Q: The target is a HigA family addiction module antidote protein from an unclassified Methylobacterium, possibly just one domain of it: MPIMSYRLQNPGHPGGYVLRNVIEPRDLTVMDAASLLDVPRQALFDFLNEKVPLTAELAFRIETVFGIEMETLMDMQTQFDIAEARKQFQPLRTELAAKARAPMPGSAQQPADIPMRTVVRRSSALA

The starting binder is a nanobody: QVQLQESGGGLVQAGGSLRLSCAASGNISDLEIVGWYRQAPGKERELVASITSTRKTDYADSVKGRFTISRDNAKNTVYLQMNSLKPEDTAVYYCAAISPSSDSTDYGSPEAYDYWGQGTQVTVSS

The predicted pose of the binder on its target:
Amino acid sequence: MPIMSYRLQNPGHPGGYVLRNVIEPRDLTVMDAASLLDVPRQALFDFLNEKVPLTAELAFRIETVFGIEMETLMDMQTQFDIAEARKQFQPLRTELAAKARAPMPGSAQQPADIPMRTVVRRSSALA
Amino acid sequence: QVQLQESGGGLVQAGGSLRLSCAASGNISDLEIVGWYRQAPGKERELVASITSTRKTDYADSVKGRFTISRDNAKNTVYLQMNSLKPEDTAVYYCAAISPSSDSTDYGSPEAYDYWGQGTQVTVSS
């Protein structure tokens, strides 16, 4: 068997998953689906168009009405949030990594002028 | 406020084709339904085709198999491809849309639509 990567490269927002796999196959409008879920039409519209995150309450309603496991949807939201956070905080990662390689305070044996020299040739080493 | 602008109308011989475009000033992904209506002189506006945010489509019986509605969210545009045009298709064609904040439940009625374009004339000569 080929070795497969388990890390999702670009995890999707659960709103798009529900739209394509739940709503569209059932030939529902947003009005129909919002009525079945007993939620405001605008709130469901914003979720399906990926404008707002999944709430636990909405995940519960979707599981109850449509049978998609709440855990599946909430896991998708979590993975989406992790990927977005990694993109958003990339500059912080570089800054924190530089601090982690800095010499220990209170030691004079390491001249301060070489800490950046020890930065692993950054982009090529982060595979 | 969303504003809708139609384009692509004109004069065409029977059997010909036209593609209408409806461009929105706002984000088309913010609209629950976008539709095409037409109005011939002395007649009421009639729904030609509609497409929802869930990609559910609806067509008037008189255009089924000849017209295709589609949406392209990246281009912020809804299209009406009109093939095998007949003189009876001659009308002003209007783009219209329903907001998700609308309380209307009758999407076939022109009164349900919150936003309207100015219209584009389609004339099919025999």

How does it sit on the target?

A: All three binding loops take part. Numbering sequentially along each chain, Asp30 and Glu32 in CDR1 form salt bridges with target Lys51 and Arg41, respectively. In CDR2, Ser53 rests on target Phe45, Thr54 nestles against target Leu19, Ile23 and Thr29, and Lys56 pairs with target Asp27. CDR3 covers target Met31, Arg41, Gln42 and Phe45. Every structure and outcome here is a computed prediction, with no binding measurement behind it.

Q: What does the substitution Glu32Trp do in CDR1?

A: This candidate is predicted to bind far worse than the start. Glu32 lies against target Arg41 and pairs with its charge, whereas with tryptophan the nanobody cannot be placed reliably. The large indole ring may simply not fit there.

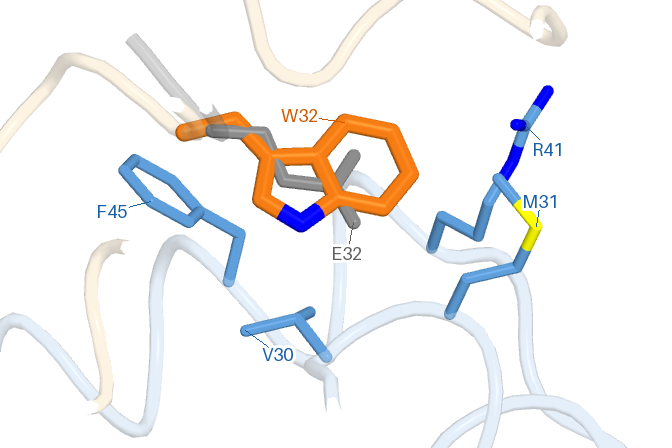
Glu32Trp, with the old side chain in gray, the new one in orange, and target Val30, Met31, Arg41 and Phe45 in blue. Throughout, dashed lines are the polar contacts of just the one model drawn; the text counts only contacts that most of the models share.

Q: How about Ser53Ala in CDR2?

A: The predicted effect is strongly negative. Serine sits against target Phe45, and the alanine variant has no dependable binding mode. Since only a hydroxyl is removed, that group may help shape the loop, though the contacts show no hydrogen bond from it to the target.

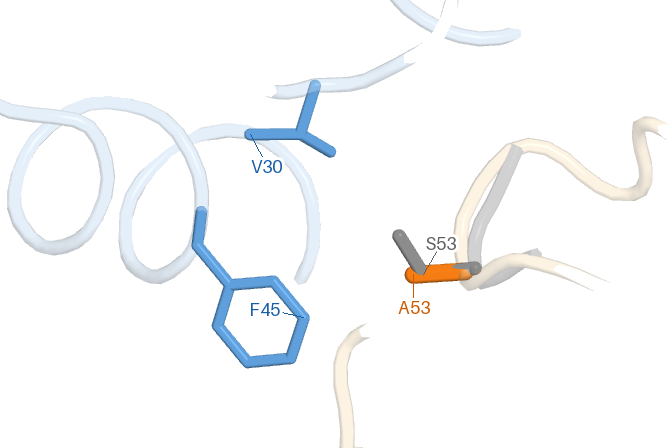
Ser53Ala beside target Val30 and Phe45.

Q: And Leu31Met in CDR1 with Thr52Val in CDR2?

A: The pair underperforms in silico. Leu31 only grazes target Phe45, as Thr52 does target Thr29, yet the candidate's placement becomes uncertain. Methionine adds flexibility and valine trades a hydroxyl for a methyl, but such light contacts do not reveal which matters.

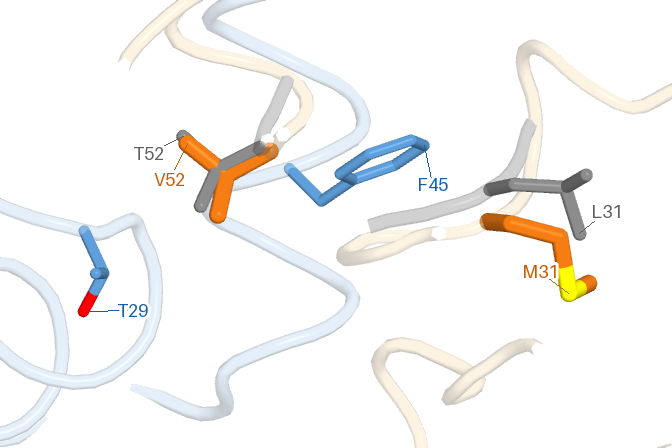
Thr52Val and Leu31Met with target Thr29 and Phe45.

Q: What happens with Arg55Leu in CDR2 and Ser102Asn in CDR3?

A: That is expected to be a much weaker binder. In the starting design, Arg55 brushes target Glu24 and the Ser102 backbone hydrogen-bonds to target Arg41; afterwards, no convincing complex emerges. Losing a positive charge near an acid could hurt, as could a change in the shape of CDR3.

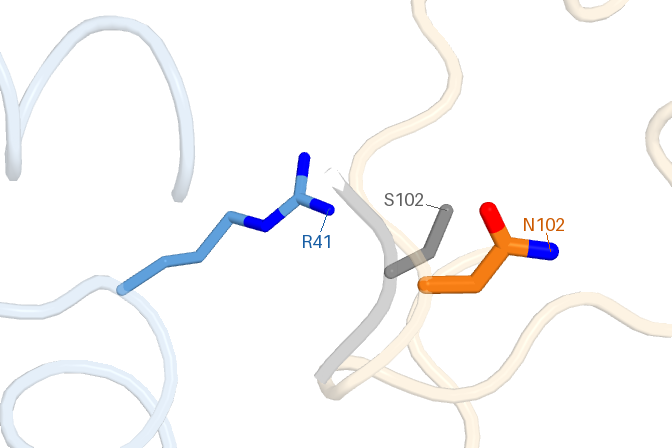
Ser102Asn next to target Arg41.

Q: What about Ser53Leu together with Ser104Arg in CDR3?

A: They are predicted to be severely damaging. Ser53 meets target Phe45, and the Ser104 backbone bonds to target Arg41. With both enlarged, the nanobody's position is unresolved. Leucine may crowd the aromatic ring, and the new arginine may repel the target's.

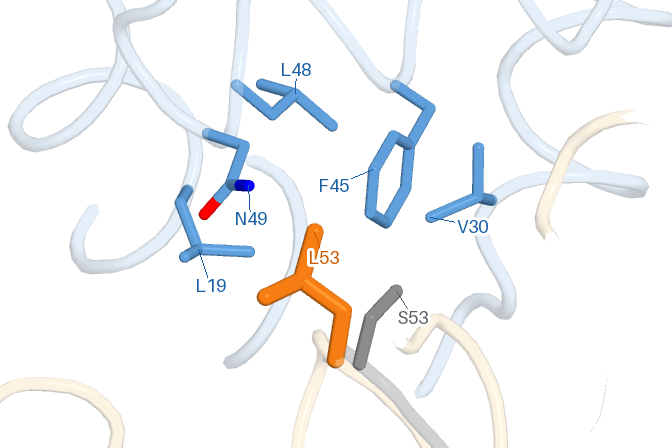
Ser53Leu among target Leu19, Val30, Phe45, Leu48 and Asn49.

Q: How do Glu32Asp and Ser104Ala fare?

A: This candidate outperforms the start in silico and becomes the incumbent, the design carried forward. The shorter Asp32 gives up the salt bridge to target Arg41 and settles against target Val30 and Phe45, so that bridge appears dispensable. Ala104 keeps the backbone hydrogen bond to target Arg41, which needs no side-chain hydroxyl. Compact residues may fit better here, but neither substitution can be credited alone.

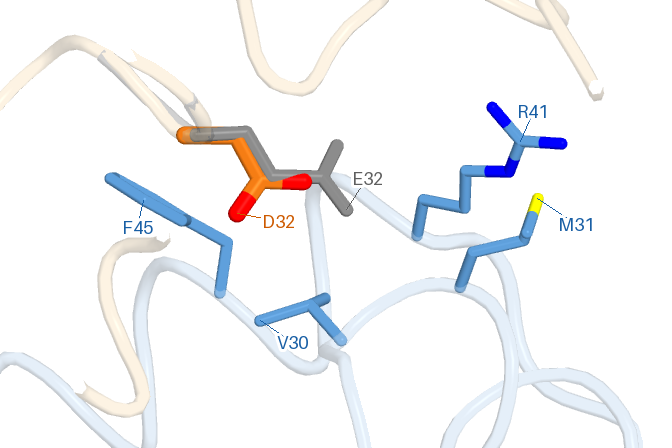
Glu32Asp with target Val30, Met31, Arg41 and Phe45.

Q: What do Ser99Pro and Gly108Ser do in CDR3?

A: Their predicted effect is positive, and both join the incumbent. Neither position touches the target consistently before or after, so contacts do not explain the gain. Adding proline and replacing glycine both restrict a backbone, which might hold the loop in a useful shape.

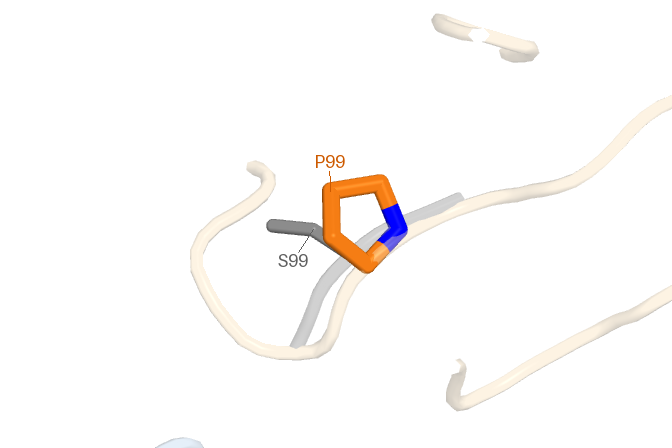
Ser99Pro, with no target residue near enough to draw.

Q: And Ser101Leu, in the same loop?

A: It is predicted to bind much worse than the incumbent. Ser101 hydrogen-bonds through its backbone to target Gln42, while leucine leaves the docking uncertain. Leucine has the same backbone groups, so its greasy bulk may be disturbing the loop that presents them.

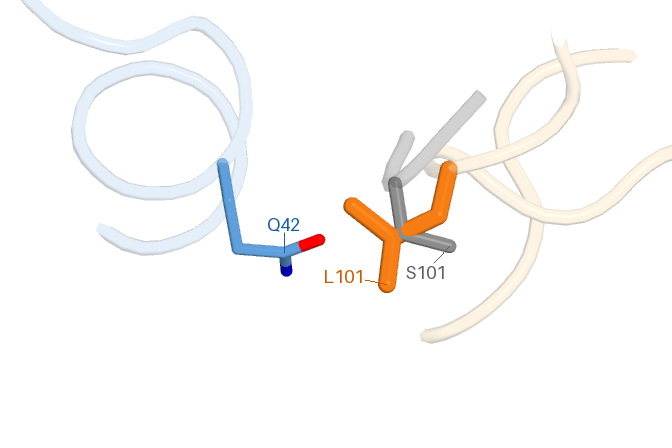
Ser101Leu near target Gln42.

Q: What if Asp30Tyr is combined with Ser101Thr?

A: The candidate underperforms badly in silico. Tyr30 leans on target Lys51 but cannot replace aspartate's salt bridge. Thr101 merely skims target Gln42, without serine's backbone hydrogen bond. Either lost polar link could account for the drop.

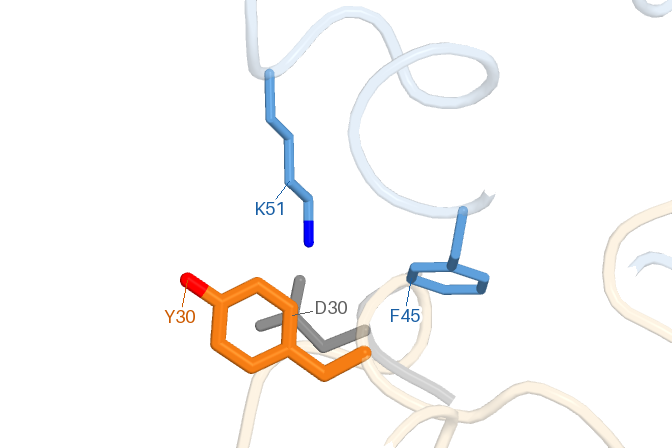
Asp30Tyr beside target Phe45 and Lys51.

Q: How about Pro100Leu and Ala104Val in CDR3?

A: A far weaker binder is expected. Pro100 lies against target Gln42 and Phe45, and the Ala104 backbone bonds to target Arg41, but the candidate has no trustworthy orientation. Leucine removes proline's rigid ring and valine branches close to the backbone, so either might distort the loop.

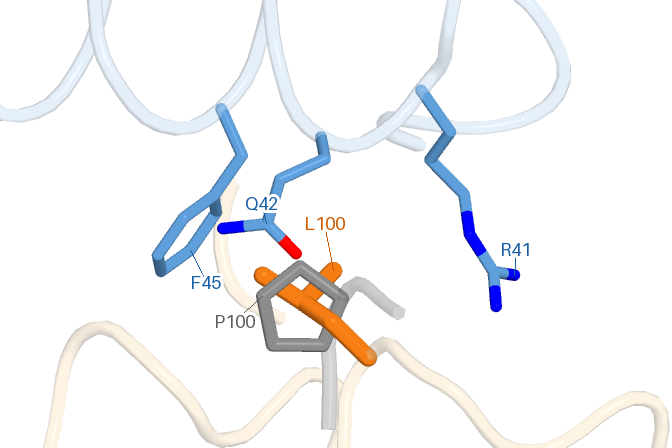
Pro100Leu with target Arg41, Gln42 and Phe45.

Q: What comes of Leu31Arg in CDR1 with Thr54Leu in CDR2?

A: The predicted effect is sharply negative, with no clear arrangement for the complex. Leu31 makes only glancing contact with target Phe45. Thr54, however, fits against target Leu19, Ile23, Thr29 and Val30 and hydrogen-bonds to the backbone of target Leu28. A leucine side chain is larger and cannot make such a bond, although the new charge at binder position 31 may also contribute.

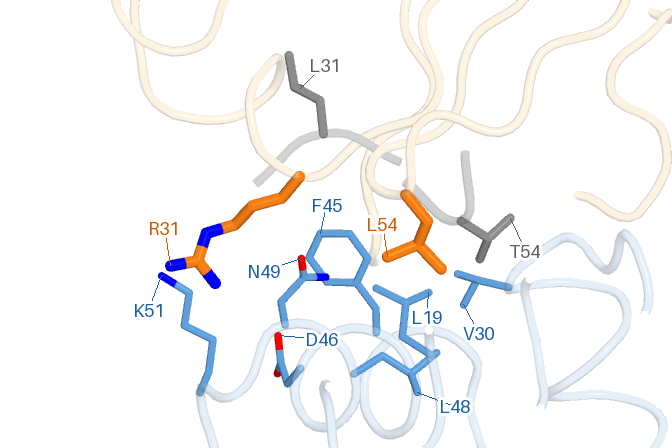
Thr54Leu and Leu31Arg amid target residues including Leu19, Val30, Phe45 and Asp46.

Q: What does Lys56His do in CDR2?

A: It is predicted to be highly damaging. Lys56 runs along target Asp27, forming a salt bridge and a hydrogen bond to its backbone. The histidine variant cannot be positioned with confidence. Shorter and mostly neutral, histidine is probably a poor partner for that acid.

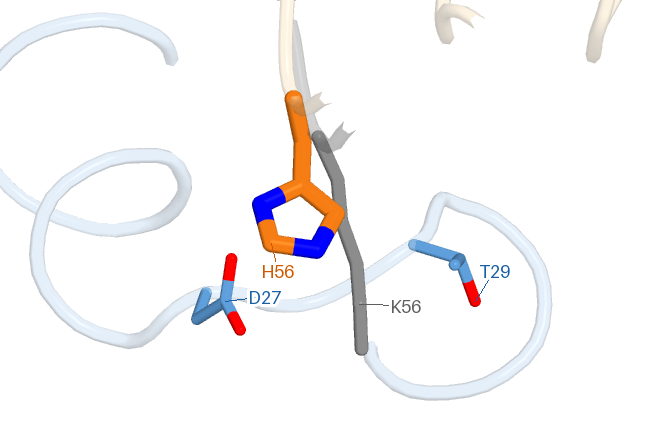
Lys56His laid onto the earlier design's pose, with target Asp27 and Thr29.

Q: And Thr54Val with Tyr107Val in CDR3?

A: This candidate is predicted to bind far worse, and where it would sit is unclear. Valine matches Thr54 in shape but has no hydroxyl to offer the backbone of target Leu28. Tyr107 spreads over target Thr29 and Met31, which a short valine may struggle to reach. The two effects cannot be separated.

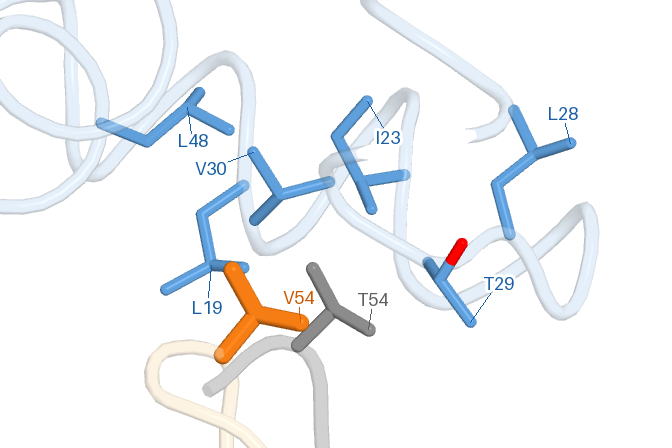
Thr54Val among target Leu19, Ile23, Leu28, Thr29, Val30 and Leu48.

Q: What about Thr52Ser in CDR2?

A: It is predicted to be advantageous and enters the incumbent. Serine, like threonine, only brushes target Thr29. Nearby, Lys56 gains contact with target Thr29 and loses its hydrogen bond to the backbone of target Asp27. Dropping a methyl while keeping the hydroxyl may let CDR2 settle more comfortably.

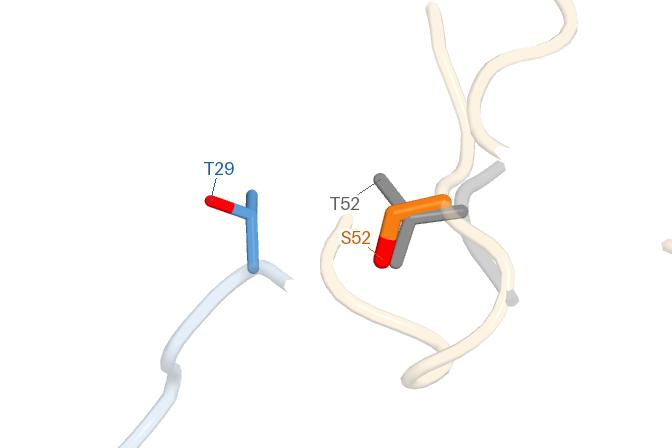
Thr52Ser next to target Thr29.

Q: How do Thr105Leu and Tyr107Met fare in CDR3?

A: They underperform the incumbent by a wide margin in silico. Thr105 lightly touches target Met31 and Arg41, and leucine keeps only the former. Met107 just skims target Thr29 and Met31, where tyrosine sits snugly. Asp32 gains a salt bridge to target Arg41, but Ala104 loses its backbone bond to that residue. The new bridge apparently cannot make up for a looser CDR3.

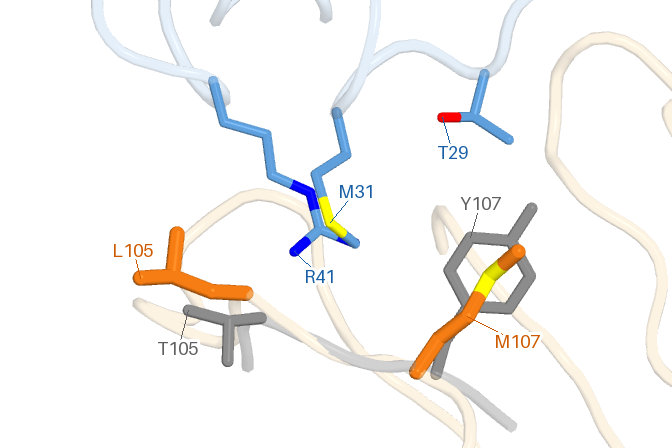
Tyr107Met and Thr105Leu with target Thr29, Met31 and Arg41.

Q: Which design comes out best overall?

A: The one carrying Glu32Asp, Thr52Ser, Ser99Pro, Ser104Ala and Gly108Ser: QVQLQESGGGLVQAGGSLRLSCAASGNISDLDIVGWYRQAPGKERELVASISSTRKTDYADSVKGRFTISRDNAKNTVYLQMNSLKPEDTAVYYCAAIPPSSDATDYSSPEAYDYWGQGTQVTVSS

It is expected to be a much stronger binder than the start, although its modelled interface is only moderately confident. In this complex, Arg55 forms a salt bridge with target Glu24, while Lys56 rests on target Asp27 and Thr29 without one.

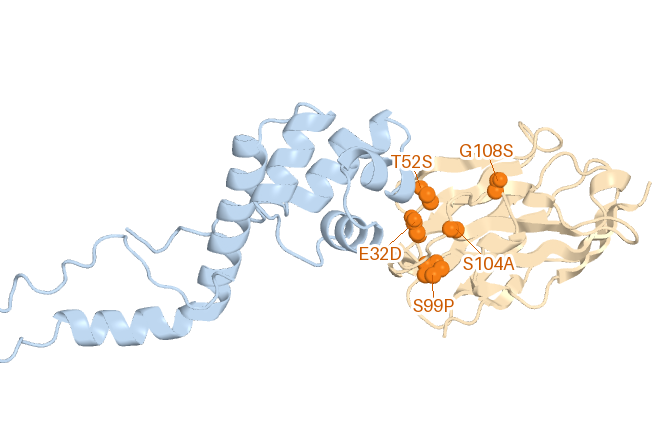
The whole final complex, with the target pale blue, the binder pale orange and side chains that differ from the start as orange spheres.

Q: So what does this target want from a binder?

A: The predictions favor compact side chains around target Val30 and Phe45, namely Asp32, Ser53 and Pro100. They favor Thr54 against target Leu19 and Ile23, where it combines nonpolar contact with a hydrogen bond. Charges are complementary: Asp30 by target Lys51, Arg55 by target Glu24 and Lys56 by target Asp27.

In CDR3, they favor small residues at 101, 102 and 104, whose backbones bond to target Gln42 and Arg41, and the Tyr107 ring over target Thr29 and Met31. Ser52 and the pairing of Pro99 with Ser108 seem to help indirectly.

The clearest things to avoid, each seen in isolation, are tryptophan at binder position 32, alanine at 53, histidine at 56 and leucine at 101. Replacing Asp30, Thr54, Arg55, Pro100 or Tyr107 also looks unfavorable, though that evidence comes only from paired substitutions.